# Editing a minibinder against a PTS EIIB domain

Our target is a PTS EIIB type-1 domain-containing protein from Actinomycetales.

Target sequence: MTQAQQIIDALGGSDNITDLEACITRLRSQLVDPALVDEEALSKAGTFGVVTVGKTVQVIVGPSAEKVAEEINKLR

Starting binder: SNDDDDDDEIKEIAKKLLNLYKKLKKNPDDEEAIKEMHEALKELAKRHGRGEEKVKKIKKPTRKDLIKIYLEF

A model of the two together, with the target as the first chain:
Amino acid sequence: MTQAQQIIDALGGSDNITDLEACITRLRSQLVDPALVDEEALSKAGTFGVVTVGKTVQVIVGPSAEKVAEEINKLR
Amino acid sequence: SNDDDDDDEIKEIAKKLLNLYKKLKKNPDDEEAIKEMHEALKELAKRHGRGEEKVKKIKKPTRKDLIKIYLEF
């Protein structure tokens, strides 16, 4: 299972993600239900932390953020 | 090696920024954390090659200024 798919699953699946884009080191996602986020699964996927503000959930992935966001948006 | 060094530095700056963000959420008046976050955001923008001027324009950074940039950056 790819990192991109692991992150999709940890964010509650494709149906839970209304938008996702890359920042410099983060994925900025808009979620239908932020309560579905599985932070342990995000950590196991190789991410470094999560910042939640309302329905915006940002996942710290490091310098590969643009590549990972591209892969996620292809899969979802 | 230089490409690997930049990736390692960017990763460490990202971890540092997350810790500083959490620190400022708990203690908004932590002046040293504000200074550290400003410097870390400048360094991140410099290494990434985008956004450095936006961060450098702030002469007297506040917690609000830096959190806004961090969450949008």

Every structure and binding effect here is computed rather than measured, so any of them may be mistaken.

## Step 1: K11Y+F73E

We begin with K11Y+F73E, which is predicted to diminish binding. In the parent, our best design at any given moment, K11 in helix 1 lies against target F48 and P63. The binder's terminal F73 rests on target I24, and their backbones share a hydrogen bond. The edited binder cannot be placed reliably. A carboxylate may be a poor partner for isoleucine, but either edit could be responsible.

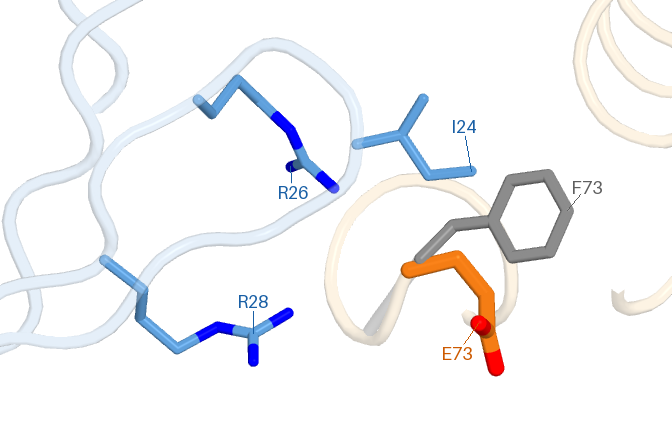
F73E near target I24, R26 and R28, with the old side chain gray, the new one orange and target residues blue. Dashes in these pictures mark polar contacts in a single prediction; some don't hold up in repeat predictions, and the text doesn't count them.

## Step 2: D7I+K11I+Y21K+F73E

With D7I+K11I+Y21K+F73E, predicted affinity decreases sharply. Besides the two positions we just met, this changes binder D7, against target P63, and Y21, against target V51. No dependable pose emerges. Replacing two aromatic rings with charges plausibly spoils nonpolar packing, and we keep the starting design.

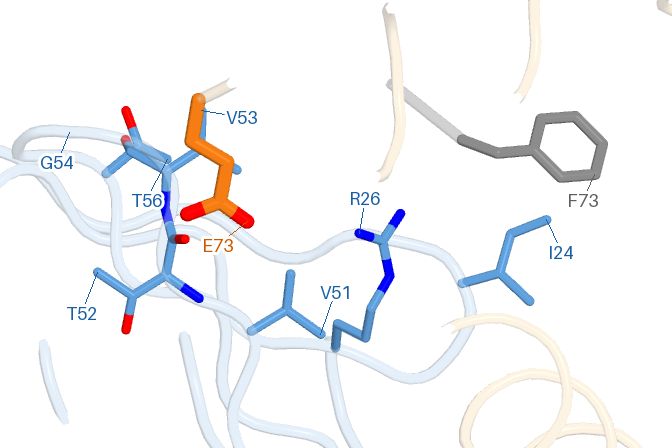
F73E overlaid on the parent's pose, with target residues including I24, R26 and V53.

## Step 3: A14L+K22R

A14L+K22R is predicted to boost binding. In helix 1, alanine 14 reaches only target T25, whereas leucine also reaches I60 and G62. Binder position 22 goes from no steady contact to grazing target V50. Leucine filling spare room is the likelier explanation, though the edits are not separated.

Other contacts shift too. Binder R50 meets target I24 and F73 gains backbone hydrogen bonds with target T25, while binder L18 and L44 lose their packing on I60 and I24, respectively. This becomes the parent.

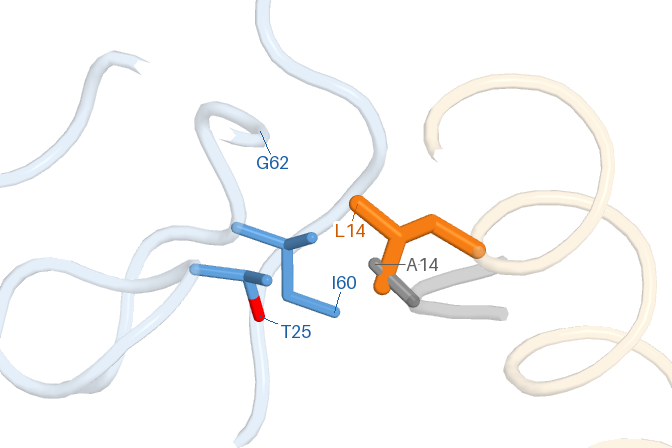
A14L with target T25, I60 and G62.

## Step 4: H48T

The single edit H48T is favored by the calculation. This helix 2 position touches target I24 both before and after, so the contacts don't explain the gain. Perhaps the smaller, branched threonine sits more comfortably against isoleucine. We carry it forward.

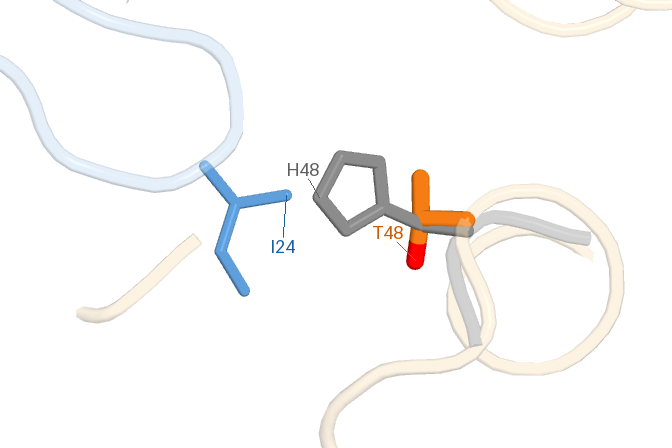
H48T beside target I24.

## Step 5: D7T+K15H+L18Q+L44R

Next comes D7T+K15H+L18Q+L44R, predicted to be strongly deleterious. The parent's D7 touches target P63, its K15 lies on target F48, and its L18 brushes target F48, G49, V51 and I60. Binder L44 has no steady target contact. The variant has no trustworthy pose. Making two leucines polar could disturb the interface or the binder's own helix packing.

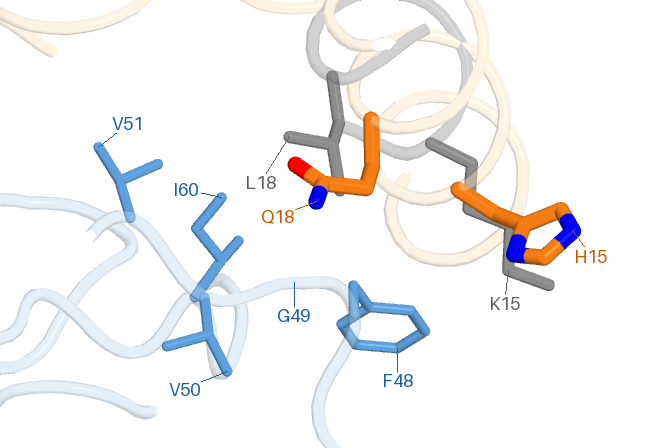
L18Q and K15H near target F48, G49, V51 and I60.

## Step 6: L14A+Y21F+Y70F+F73W

L14A+Y21F+Y70F+F73W is predicted to diminish binding greatly. Alanine gives up the leucine that spans target T25 and I60. The aromatic swaps look mild, yet each alters a binder contact residue: Y21 on target V51, Y70 on target R26, and F73 on target I24 and T25. With the new pose uncertain, we cannot divide the blame.

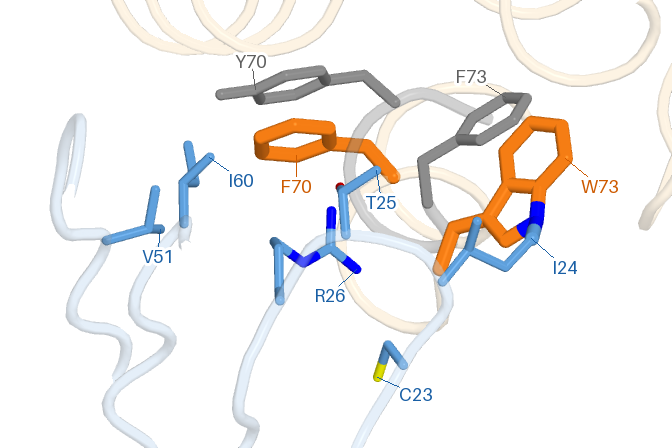
F73W and Y70F with target residues including I24, T25 and R26.

## Step 7: K11I+K15Q+Y70I+L71F

The calculation heavily disfavors K11I+K15Q+Y70I+L71F. Both parent lysines lie against target F48, where their long carbon chains can cover the ring. In helix 4, Y70 and L71 pack against target R26 and V53, and their backbones hydrogen-bond to target R26, R28 and Q58. Reshaping both patches together may be why no convincing complex appears.

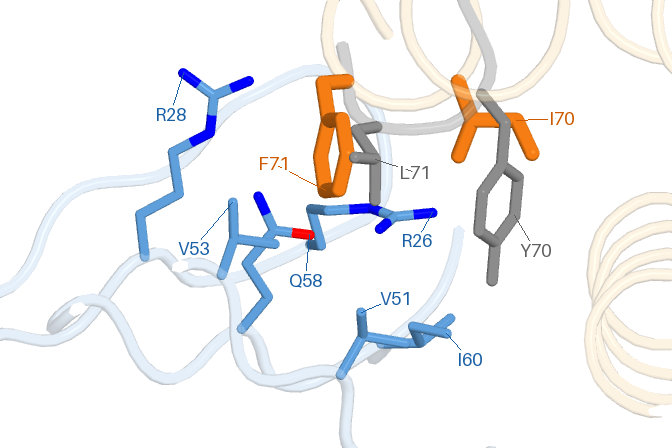
L71F and Y70I overlaid on the parent's pose, near target R26, R28, V53 and Q58.

## Step 8: K11I+L14H+T48F+Y70W

K11I+L14H+T48F+Y70W is predicted to be very harmful. In the parent, these positions meet target F48, T25 with I60, I24, and R26, in that order. Afterward, the binder's placement is unresolved. A polar histidine may suit I60 poorly, and the larger rings may crowd their sites.

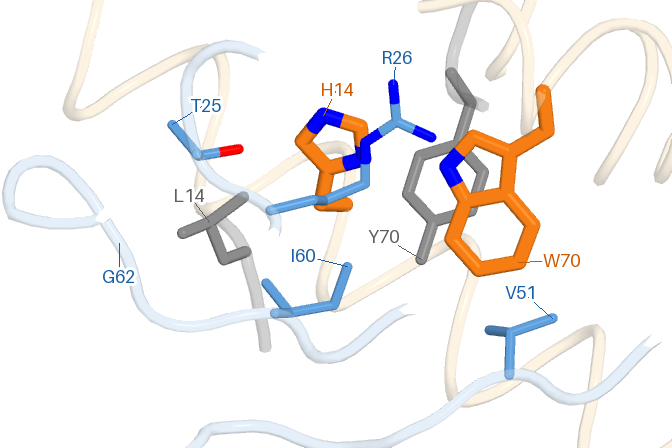
Y70W and L14H with target residues including T25, R26 and I60.

## Step 9: S1D+Y70F

For S1D+Y70F, predicted affinity decreases by a large margin. Binder position 1 has no steady target contact either way. F70 keeps the backbone hydrogen bond to target R26 but loses the tyrosine's packing against it. New contacts from binder K11 to target P63, and from L18 to target F48 and I60, don't compensate. The missing hydroxyl is our main suspect, although S1D isn't ruled out.

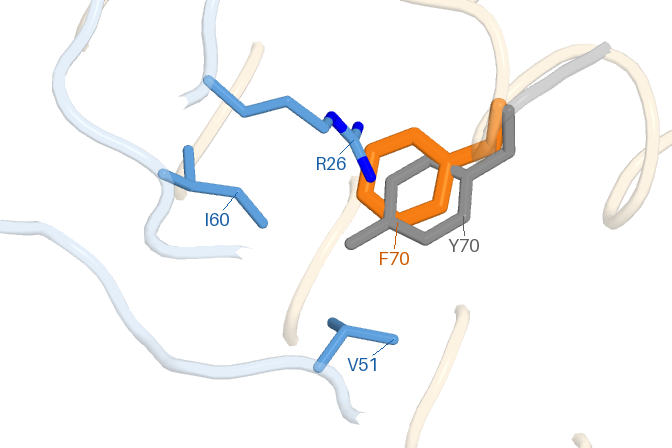
Y70F with target R26, V51 and I60.

## Step 10: Y70T

Y70T alone is predicted to be highly deleterious. The parent's tyrosine holds target R26 through both packing and a backbone hydrogen bond, while threonine yields no reliable pose. A hydroxyl on a short side chain apparently isn't enough. Together with the previous step, this suggests that the site prefers the whole tyrosine, ring and hydroxyl.

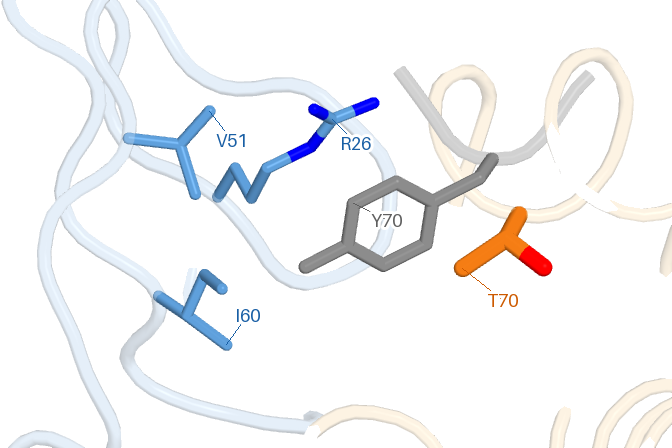
Y70T with target R26, V51 and I60.

## Step 11: I10W+L18M

I10W+L18M is disfavored by the calculation. Tryptophan keeps the isoleucine's contact with target P63. Methionine settles on target G49, replacing the leucine's light contacts across F48, G49, V51 and I60. The tryptophan's bulk or the methionine's narrower footprint might be the cost, but the contacts don't decide it.

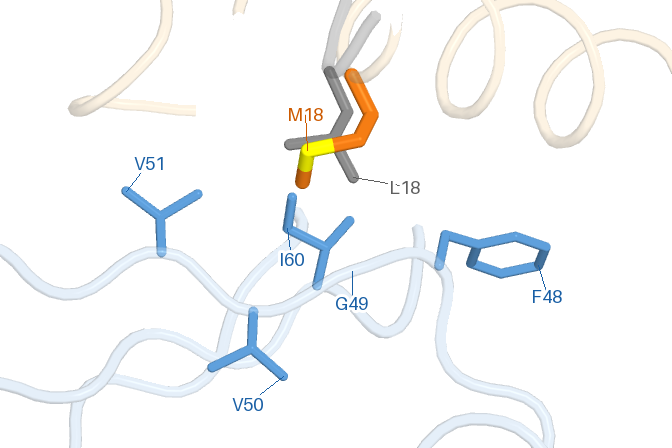
L18M near target F48, G49, V51 and I60.

## Step 12: D7N+N27E

D7N+N27E is predicted to be neutral. Asparagine touches target P63 more lightly than aspartate does, and binder loop position 27 has no steady target contact in either form. The negative charge at position 7 seems dispensable. The parent stays as it is.

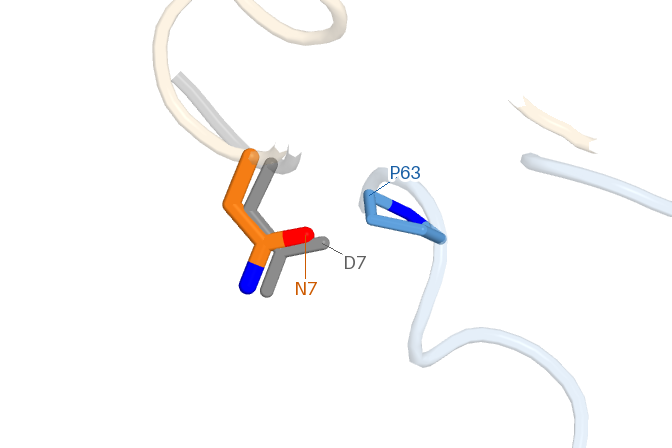
D7N beside target P63.

## Step 13: D7N+K15R+G51L+E72Q

With D7N+K15R+G51L+E72Q, predicted affinity increases. Binder N7 and R15 preserve the contacts with target P63 and F48, and Q72, like the glutamate, only skims target C23, I24 and R28. The new contact comes from binder loop position 51, where leucine reaches target I24 and glycine does not. Meanwhile, binder L71 loses its hydrogen bond to target Q58.

Extra nonpolar cover for I24 is an attractive explanation, but nothing isolates it. All four edits go forward.

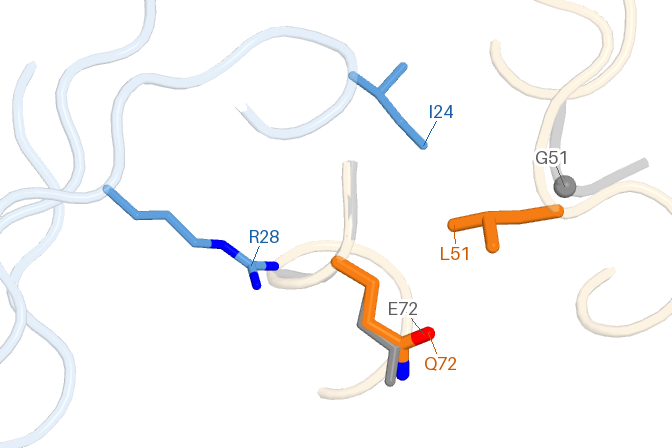
E72Q and G51L with target I24 and R28.

## Step 14: D5E

D5E is predicted to be harmless, with no clear gain. Neither residue at this early helix 1 position makes steady contact with the target, and the charge is unchanged. We keep the parent.

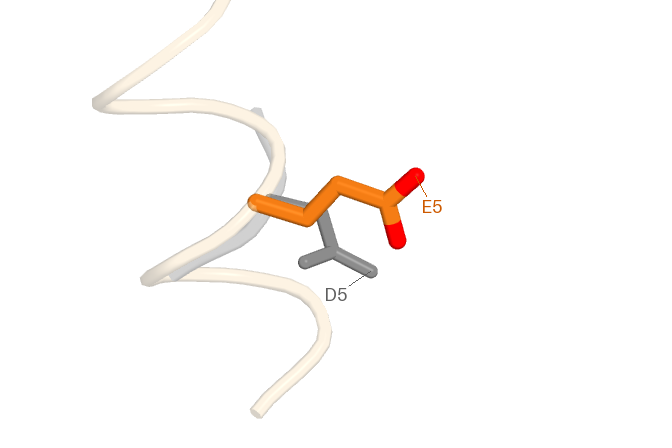
D5E, with no target residue near enough to draw.

## Step 15: D6N+K25E

D6N+K25E is predicted to be beneficial. Neither helix 1 position steadily touches the target before or after, so the contacts offer no explanation. Redistributing charge might affect the helix or longer-range electrostatics, but that is a guess. This is our new parent.

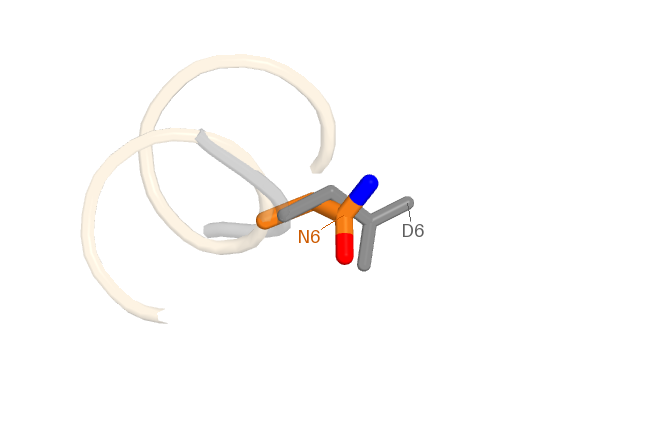
D6N, with no target residue near enough to draw.

## Step 16: N7W+K11H

N7W+K11H is predicted to diminish binding severely. The parent's N7 rests on target P63 and its K11 on target F48, while the variant cannot be positioned with confidence. Tryptophan may be too bulky here, or histidine may lack the lysine's reach. Neither edit is kept.

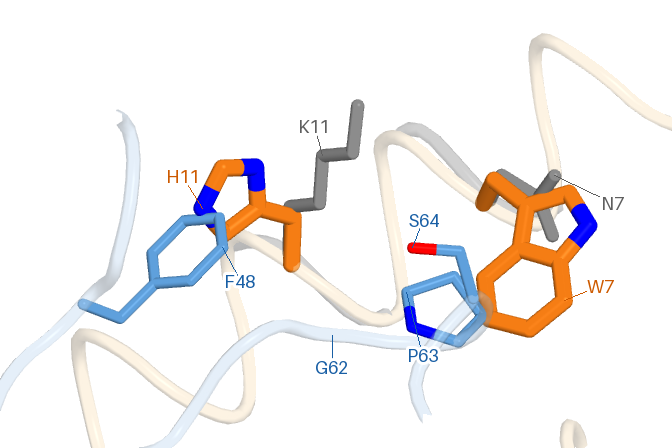
K11H and N7W overlaid on the parent's pose, near target F48, G62, P63 and S64.

## The final design

Our best design comes from step 15 and carries D6N+D7N+A14L+K15R+K22R+K25E+H48T+G51L+E72Q. The calculation favors it far above the start and models its interface confidently.

Final binder: SNDDDNNDEIKEILRKLLNLYRKLEKNPDDEEAIKEMHEALKELAKRTGRLEEKVKKIKKPTRKDLIKIYLQF

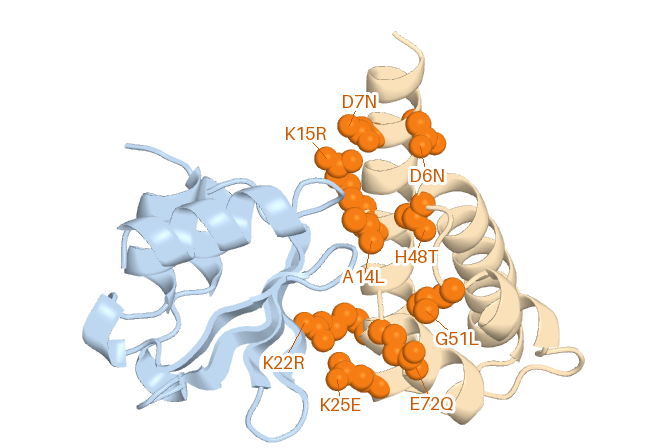
The final complex, with the target pale blue, the binder pale orange and side chains that differ from the start as orange spheres.

## What this target wants from a binder

Along binder helix 1, the predictions favor leucine at 14 against target T25 and I60, and long, positively charged side chains at 11 and 15 over target F48. Binder N7 and I10 cover target P63, and Y21 covers V51. Around target I24, the favored design gathers a compact threonine at 48, R50, a leucine at 51 and F73, whose backbone also bonds to target T25.

In helix 4, the predictions favor tyrosine at 70 against target R26, with L71 beside it touching target V53 and bonding through its backbone to R28.

Above all, the calculations argue against replacing binder Y70, since every variant that does so fares far worse. They also disfavor variants that replace K11 or F73, swap out leucine 14 or 18, or put tryptophan beside target P63. Those edits always come with others, so their individual costs remain uncertain.